The site on this bacterial CSD domain-containing protein poses a mixed chemical problem. Exposed aromatic rings lie among lysines and acidic residues on a small β-sheet surface, so an antibody Fv must cover nonpolar patches while accommodating charges of both signs.

Target sequence: MKGKVKWFDSKKGYGFITGEDGNDVFVHFSAIQMDGYKKLEEDQDVEFEVVKGDKGPQASKVRPL

Starting Fv: VH: QVQLVQSGAEVKKPGASVKVSCKASGYTLTNYAIHWVRQAPGQGLEWMGYIFIIYDATSYHQNFKDRVTMTRDTSISTAYMELSRLRSDDTAVYYCARTFVQKSSTRRMDIWGQGTTVTVSS VL: DIVMSQSPSSLSASVGDRVTITCKSSQSLLLKVANKNFLAWYQQKPGKSPKLLIYWADTLESGVPDRFSGSGSGTDFTLTISSLQPEDFATYYCQQSLKEPTFGQGTKLEIK

Predicted complex (target, then binder):
């Protein structure tokens, strides 16, 4: 689904993405598909999937658009 | 009954720290974020930060980032806010409030604690 | 931060009056990907915690009387009380949640 980064703390390596369904989804830096240092910027457009993690829903296969 | 019950009023001296607790009952805390909002006497509402309970993920307002710590203990359904290096302008009522963070998230603070009065005076 | 400005700062009105409170944000609160305005209204009575009235700009919270309504989109929002009751004496706050939450400065409503 498409979404927009709500916030991402590059030092802590996590943040949240708001999906087109209106839900905020936790994202860990390891889910980010990009070269180099994995980080996201506030308001960045992304494509991602929601998967069920051990602690609940989280973003997967996060790709900058 | 869904409610948030906060710890009692505190009187502190400048330079001290305060730790306010916020205990959830009637629901599973882990499905929510807990926000901390304060209100100085006669003033409006000021957002301090939140903790996303299940991930222990925090975001703090820049004005508090160097003095606030938000934590939780899921085994007792309790969130905490600790504010350090207190000064007289930290005198306020401190509220906790929840938002649901799953499907159909509205980002609304639908349940608030009763408030905790913190007075900072020499 | 997104700045929220309320108008008026205070007002007095009689039971049965129609009351309108406005809220303006320094940037649009419409999240296009979700097609929602992340704007809420709260009521706070003296000595009490805030109570949610409206979310998504125009959606009434369960259990809130239907004399309360919200409208607006983007940067301009309105809370309306269609027929003022004695229990509506309170301070009203708008709040955005598009980004880090910020509140308007409040509107104190006095009943005469």
């Amino acid at each position: 689904m498409k979404g927009k980064v709500k916030w991402f703390d590059s030092k802590k390596g996590y943040g949240f993405i708001t999906g087109e369904d209106g839900n905020d989804v936790f994202v860990h830096f390891s889910a980010i598909q990009m070269d180099g240092y994995k980080k996201l910027e506030e308001d960045q457009d992304v494509e991602f999937e929601v998967v069920k993690g051990d602690k609940g829903p989280q973003a997967s296969k996060v790709r900058p658009l | 009954q869904v409610q948030l019950v906060q710890s009692g009023a505190e009187v502190k001296k400048p330079g001290a720290s305060v730790k306010v607790s916020c205990k959830a009952s009637g629901y599973t805390l882990t499905n929510y974020a807990i926000h901390w909002v304060r209100q100085a006497p006669g003033q409006g509402l000021e957002w301090m930060g939140y903790i996303f309970i299940i991930y222990d993920a925090t975001s703090y307002h820049q004005n508090f980032k160097d003095r606030v710590t938000m934590t939780r203990d899921t085994s007792i359904s309790t969130a905490y806010m600790e504010l350090s290096r207190l000064r007289s302008d930290d005198t306020a009522v401190y509220y906790c409030a929840r938002t649901f963070v799953q499907k159909s998230s509205t980002r609304r603070m639908d349940i608030w604690g009763q408030g905790t009065t913190v007075t900072v005076s020499s | 931060d997104i700045v929220m400005s309320q108008s008026p700062s205070s007002l007095s009105a009689s039971v049965g009056d129609r009351v309108t409170i406005t809220c303006k944000s320094s940037q649009s609160l419409l999240l296009k990907v979700a097609n929602k305005n992340f704007l809420a209204w709260y009521q706070q009575k003296p000595g009490k915690s805030p109570k949610l009235l409206i979310y998504w700009a125009d959606t009434l919270e369960s259990g809130v009387p239907d004399r309360f309504s919200g409208s607006g989109s983007g940067t301009d929002f309105t809370l309306t009380i269609s027929s003022l009751q004695p229990e509506d004496f309170a301070t009203y706050y708008c709040q955005q949640s598009l980004k880090e939450p910020t509140f308007g400065q409040g509107t104190k409503l006095e009943i005469k």

All structures and binding outcomes here are computed, not measured. Binder residues are marked VH or VL and numbered sequentially along each chain; unmarked residues belong to the target.

## Trial 1: VH 57 and 107

The first trial examines VH Ala57→Lys/Arg107→Ser, which is predicted to leave binding about the same. In CDR-H2, lysine rests against Tyr14 as alanine did. In CDR-H3, serine gives up arginine's salt bridge to Asp24 and hydrogen bond to Thr18, but also removes a positive charge beside Lys6. These effects may offset one another, and the starting design remains the running best.

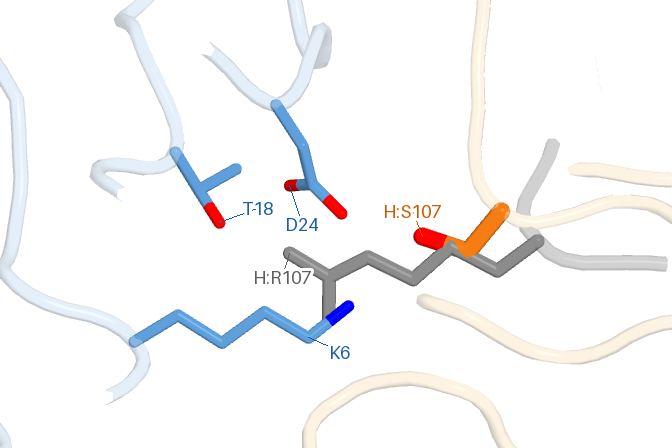
VH Arg107→Ser near Lys6, Thr18 and Asp24, with the old side chain gray, the new one orange and target residues blue. Here and below, any dashes link polar atoms that lie close in one sampled model; only those that persist from model to model count as bonds in the text.

## Trial 2: VH 50

If VH Tyr50→Asn is made, the variant is expected to match the running best. Tyrosine lies against Trp7 and hydrogen-bonds to it, whereas asparagine makes no lasting contact. The contacts do not explain this tolerance, and tyrosine stays.

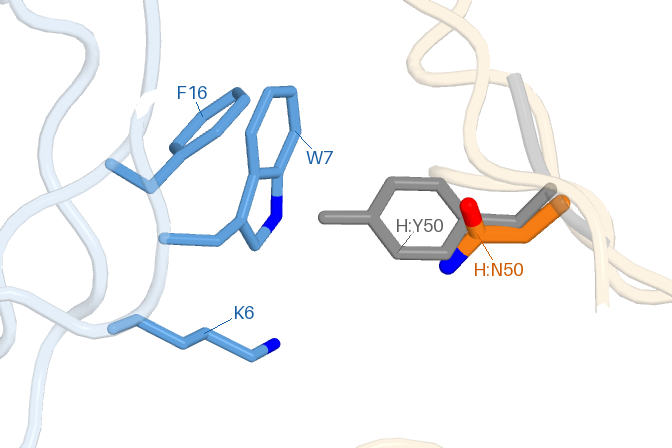
VH Tyr50→Asn with Lys6, Trp7 and Phe16.

## Trial 3: VH 107

Computationally, the binder carrying VH Arg107→Asp binds better than the running best. Aspartate forms a salt bridge with Lys6, although it forfeits arginine's bonds and sits near the like-charged Asp24. VL Phe38 also gains contact with Thr18 and Gly22. Relief of repulsion from Lys6 plausibly outweighs the losses, and the replacement is carried forward.

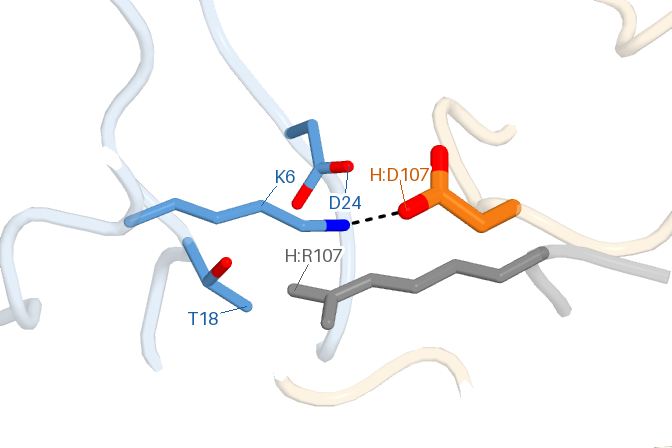
VH Arg107→Asp with Lys6, Thr18 and Asp24.

## Trial 4: VH 107

Consider VH Asp107→Gln: predicted affinity is about level with the running best. Glutamine trades the Lys6 salt bridge for a hydrogen bond to Asp24. This suggests that shedding arginine matters more than gaining a negative charge. The running best is unchanged.

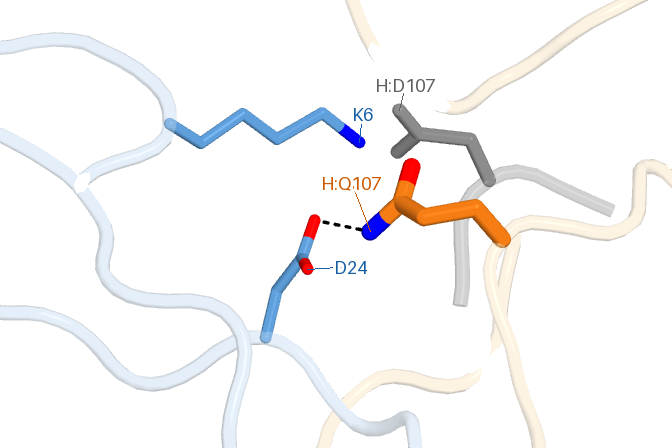
VH Asp107→Gln with Lys6 and Asp24.

## Trial 5: VL 31

For VL Leu31→Tyr, the prediction is much weaker binding. Tyrosine preserves leucine's packing against Lys4 and Thr18 and adds hydrogen bonds to their backbones. However, its CDR-L1 neighbour VL Val33 loses Lys2 and Gly3, so the larger ring may unseat the loop. Leucine is retained.

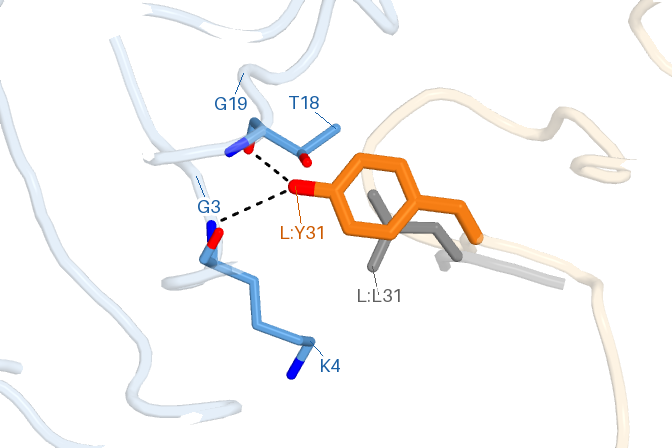
VL Leu31→Tyr with Gly3, Lys4, Thr18 and Gly19.

## Trial 6: VH 52 and 107

If VH Phe52→Tyr/Asp107→Gln is introduced, the variant is expected to outperform the running best. The new tyrosine reaches Phe26 as well as Phe16, VH Tyr50 gains contact with Phe16, and glutamine again bonds to Asp24. Since glutamine alone is neutral, the gain probably depends on tyrosine, perhaps through fuller coverage of the aromatic patch. Both replacements are carried forward.

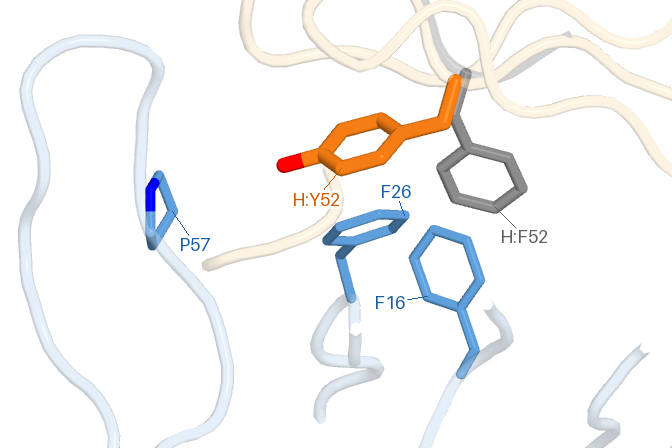
VH Phe52→Tyr with Phe16, Phe26 and Pro57.

## Trial 7: VH 57

In the model, the binder carrying VH Ala57→Phe binds far less well than the running best. Alanine fits against Tyr14 and Phe26. Phenylalanine additionally reaches Trp7 and Phe16, but VH Tyr50 loses its packing with both, and VH Tyr55 loses its hydrogen bond to the Gly56 backbone. The ring appears to displace its neighbours and is not kept.

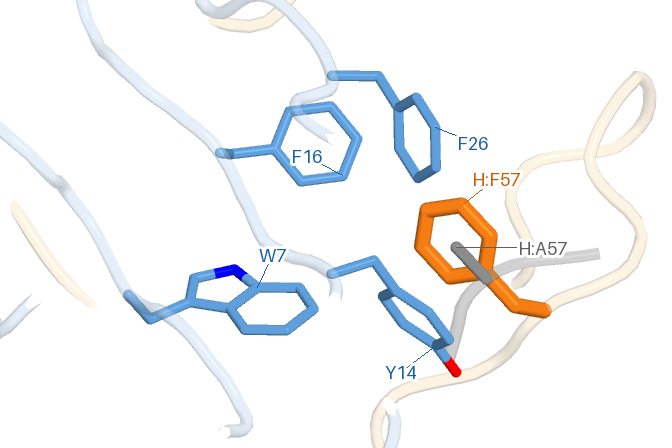
VH Ala57→Phe with Trp7, Tyr14, Phe16 and Phe26.

## Trial 8: VH 58 and 101

Consider VH Thr58→Trp/Val101→Thr: predicted affinity rises above that of the running best. Tryptophan lies along Lys12, and a backbone hydrogen bond to that residue succeeds threonine's bond, while the one to Tyr14 persists. VH Tyr55 gains a bond to the Pro57 backbone, whereas VH 101 releases Asp24 and VH Tyr52 releases Phe26. An indole suits lysine's long hydrocarbon stem, but neither replacement is tested alone. Both are carried forward.

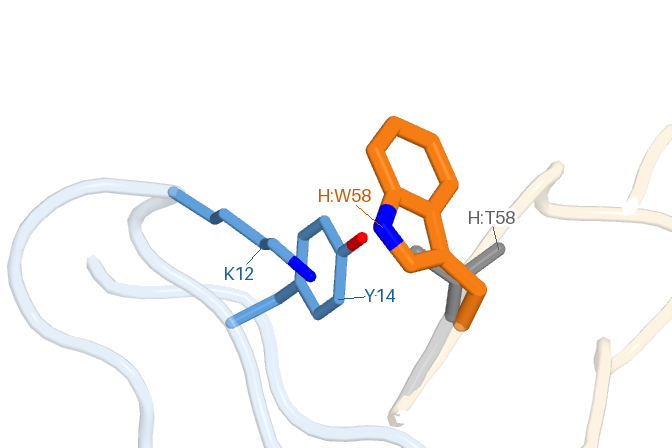
VH Thr58→Trp with Lys12 and Tyr14.

## Trial 9: VH 50 and VL 33

This trial examines VH Tyr50→His/VL Val33→Ile, which is predicted to reduce binding sharply. Histidine only grazes Trp7, losing tyrosine's hydrogen bond, and VH Tyr55 leaves Gly56. Isoleucine keeps valine's contacts with Lys2, Gly3 and Glu20. Asparagine was tolerated at VH 50 earlier, so the loss at Trp7 is an uncertain explanation. Neither replacement is kept.

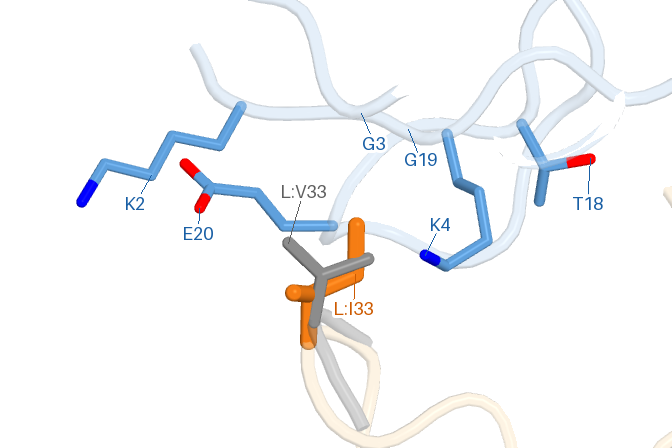
VL Val33→Ile with Lys2, Gly3, Glu20 and nearby target residues.

## Trial 10: VH 104

If VH Ser104→Lys is made, modelled binding roughly equals that of the running best. Serine's backbone hydrogen bond to Asn23 gives way to a glancing contact, suggesting that this bond contributes little. Serine stays.

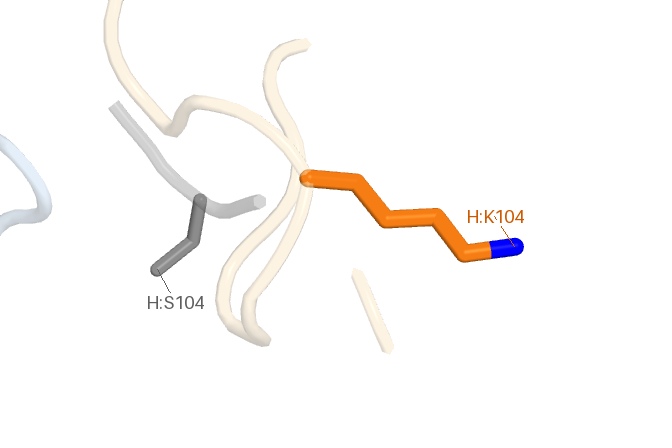
VH Ser104→Lys, with the old binder overlaid on the new pose and no target residue close enough to draw.

## Trial 11: VH 57

Computationally, the binder carrying VH Ala57→Trp binds far more weakly than the running best. The indole keeps Tyr14 but exchanges Phe26 for Trp7. Backbone hydrogen bonds between VH Tyr55 and Pro57 and between VH Trp58 and Lys12 disappear, again suggesting that bulk here disturbs CDR-H2. Alanine is retained.

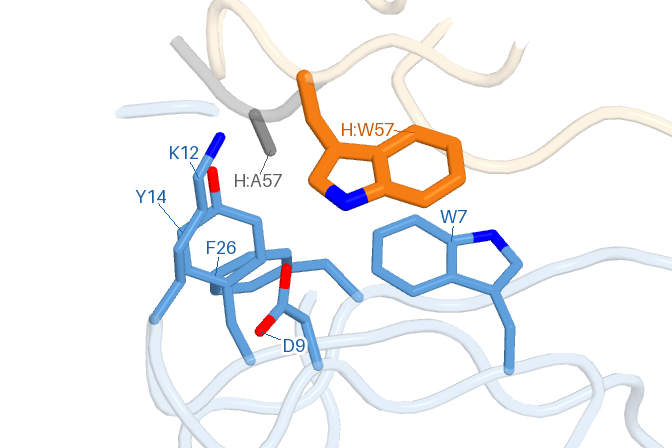
VH Ala57→Trp with Trp7, Asp9, Lys12, Tyr14 and Phe26.

## Trial 12: VH 58 and VL 38

Consider VH Trp58→Glu/VL Phe38→Tyr: predicted affinity falls far below that of the running best. Glutamate forms a salt bridge with Lys12 but loses tryptophan's packing and both backbone hydrogen bonds. Tyrosine stays against Thr18 and swaps packing at Gly22 for a bond to its backbone. An exposed ion pair may be poor compensation, though either replacement could be responsible. Both are dropped.

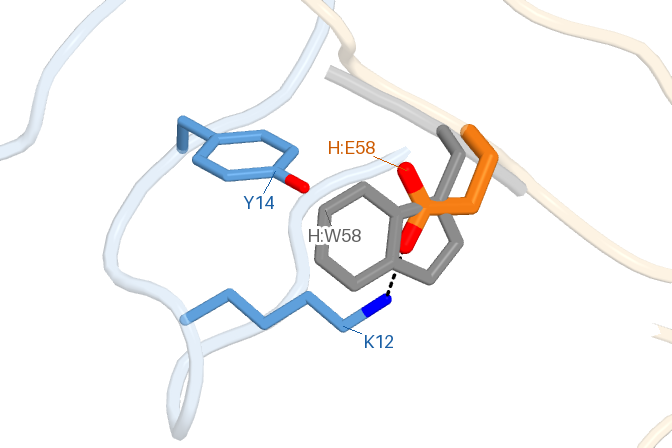
VH Trp58→Glu with Lys12 and Tyr14.

## Trial 13: VH 54 and 57

For VH Ile54→Leu/Ala57→His, the prediction is a large loss of binding. Leucine scarcely reaches Lys55, where isoleucine rested, and histidine contacts Trp7 instead of Tyr14 and Phe26. VH Tyr55 also loses Gly56. This resembles the disruption seen with other rings at VH 57, but leucine may contribute. Neither is kept.

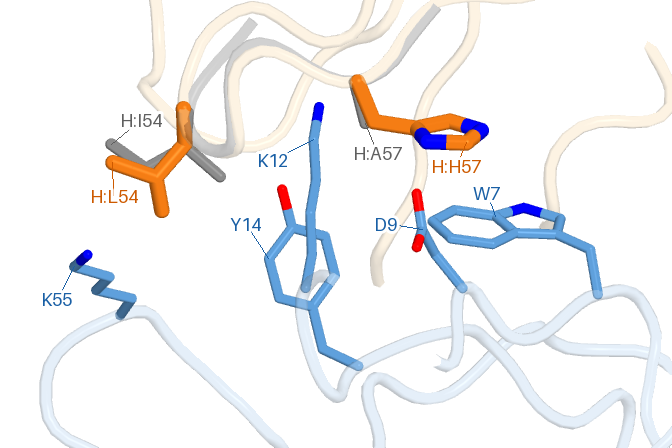
VH Ile54→Leu/Ala57→His with Trp7, Tyr14, Lys55 and nearby target residues, the old binder overlaid on the new pose.

## Trial 14: VL 33

If VL Val33→Lys is introduced, the running best is expected to remain much the better binder. Lysine touches Glu20 without forming a salt bridge and abandons Lys2 and Gly3, while VL Leu31 loses Lys4 and Thr18. A long cation probably fits poorly near these target lysines, and valine stays.

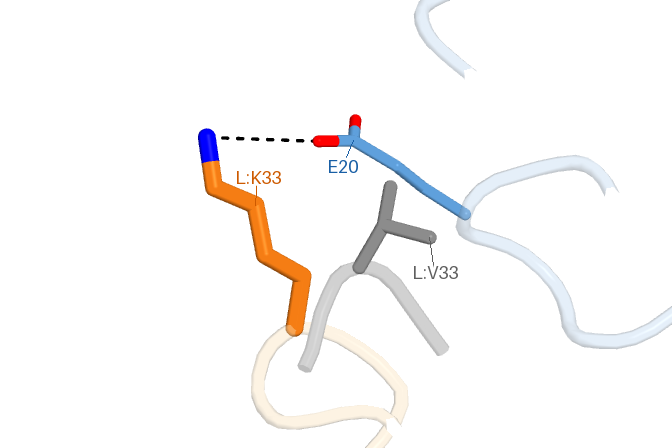
VL Val33→Lys with Glu20, the old binder overlaid on the new pose.

## Trial 15: VH 57 and VL 38

In the model, the binder carrying VH Ala57→Ile/VL Phe38→Thr binds far less favorably than the running best. Isoleucine retains Tyr14 and Phe26, but threonine loses phenylalanine's contacts with Thr18 and Gly22. VH Tyr50 packing at Trp7 and the VH Trp58 backbone bond to Lys12 also lapse. Crowding in VH, lost coverage in VL or both may be responsible, and neither replacement is kept.

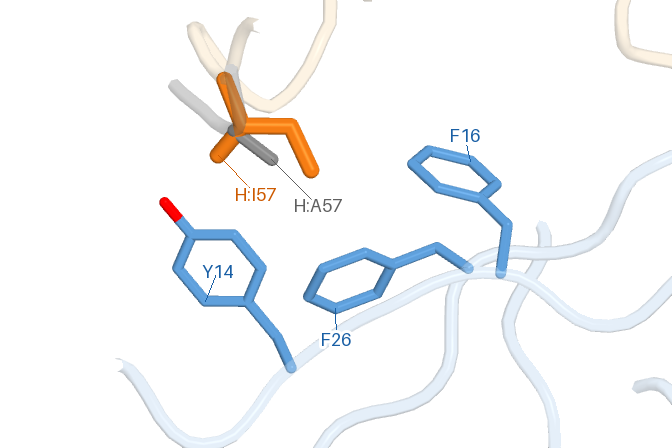
VH Ala57→Ile with Tyr14, Phe16 and Phe26.

## What the predictions favor

The best design overall comes from trial 8 and carries VH Phe52→Tyr/Thr58→Trp/Val101→Thr/Arg107→Gln. It is predicted to bind far better than the start, with a confidently modelled interface.

Final Fv: VH: QVQLVQSGAEVKKPGASVKVSCKASGYTLTNYAIHWVRQAPGQGLEWMGYIYIIYDAWSYHQNFKDRVTMTRDTSISTAYMELSRLRSDDTAVYYCARTFTQKSSTQRMDIWGQGTTVTVSS VL: DIVMSQSPSSLSASVGDRVTITCKSSQSLLLKVANKNFLAWYQQKPGKSPKLLIYWADTLESGVPDRFSGSGSGTDFTLTISSLQPEDFATYYCQQSLKEPTFGQGTKLEIK

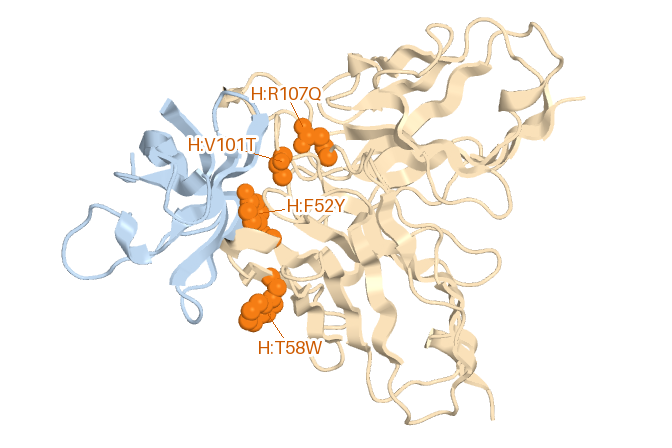
The final complex, with the target pale blue, the binder pale orange and side chains that differ from the start as orange spheres.

The predictions favor an aromatic CDR-H2, with tyrosines at VH 50, 52 and 55 covering Trp7, Phe16 and Phe26, and tryptophan at VH 58 against Lys12. Among these rings, VH 57 is best left as alanine. Between Lys6 and Asp24, VH 107 does better with glutamine or aspartate than with arginine. In VL, the favored design has aliphatic side chains at 31 and 33, phenylalanine at 38, and a lysine at 99 that pairs with Glu42 and Asp43 but is never varied.

The models disfavor rings at VH 57, tyrosine at VL 31 and lysine at VL 33. More generally, they argue against replacements that gain contacts at the expense of their neighbours' packing and backbone hydrogen bonds.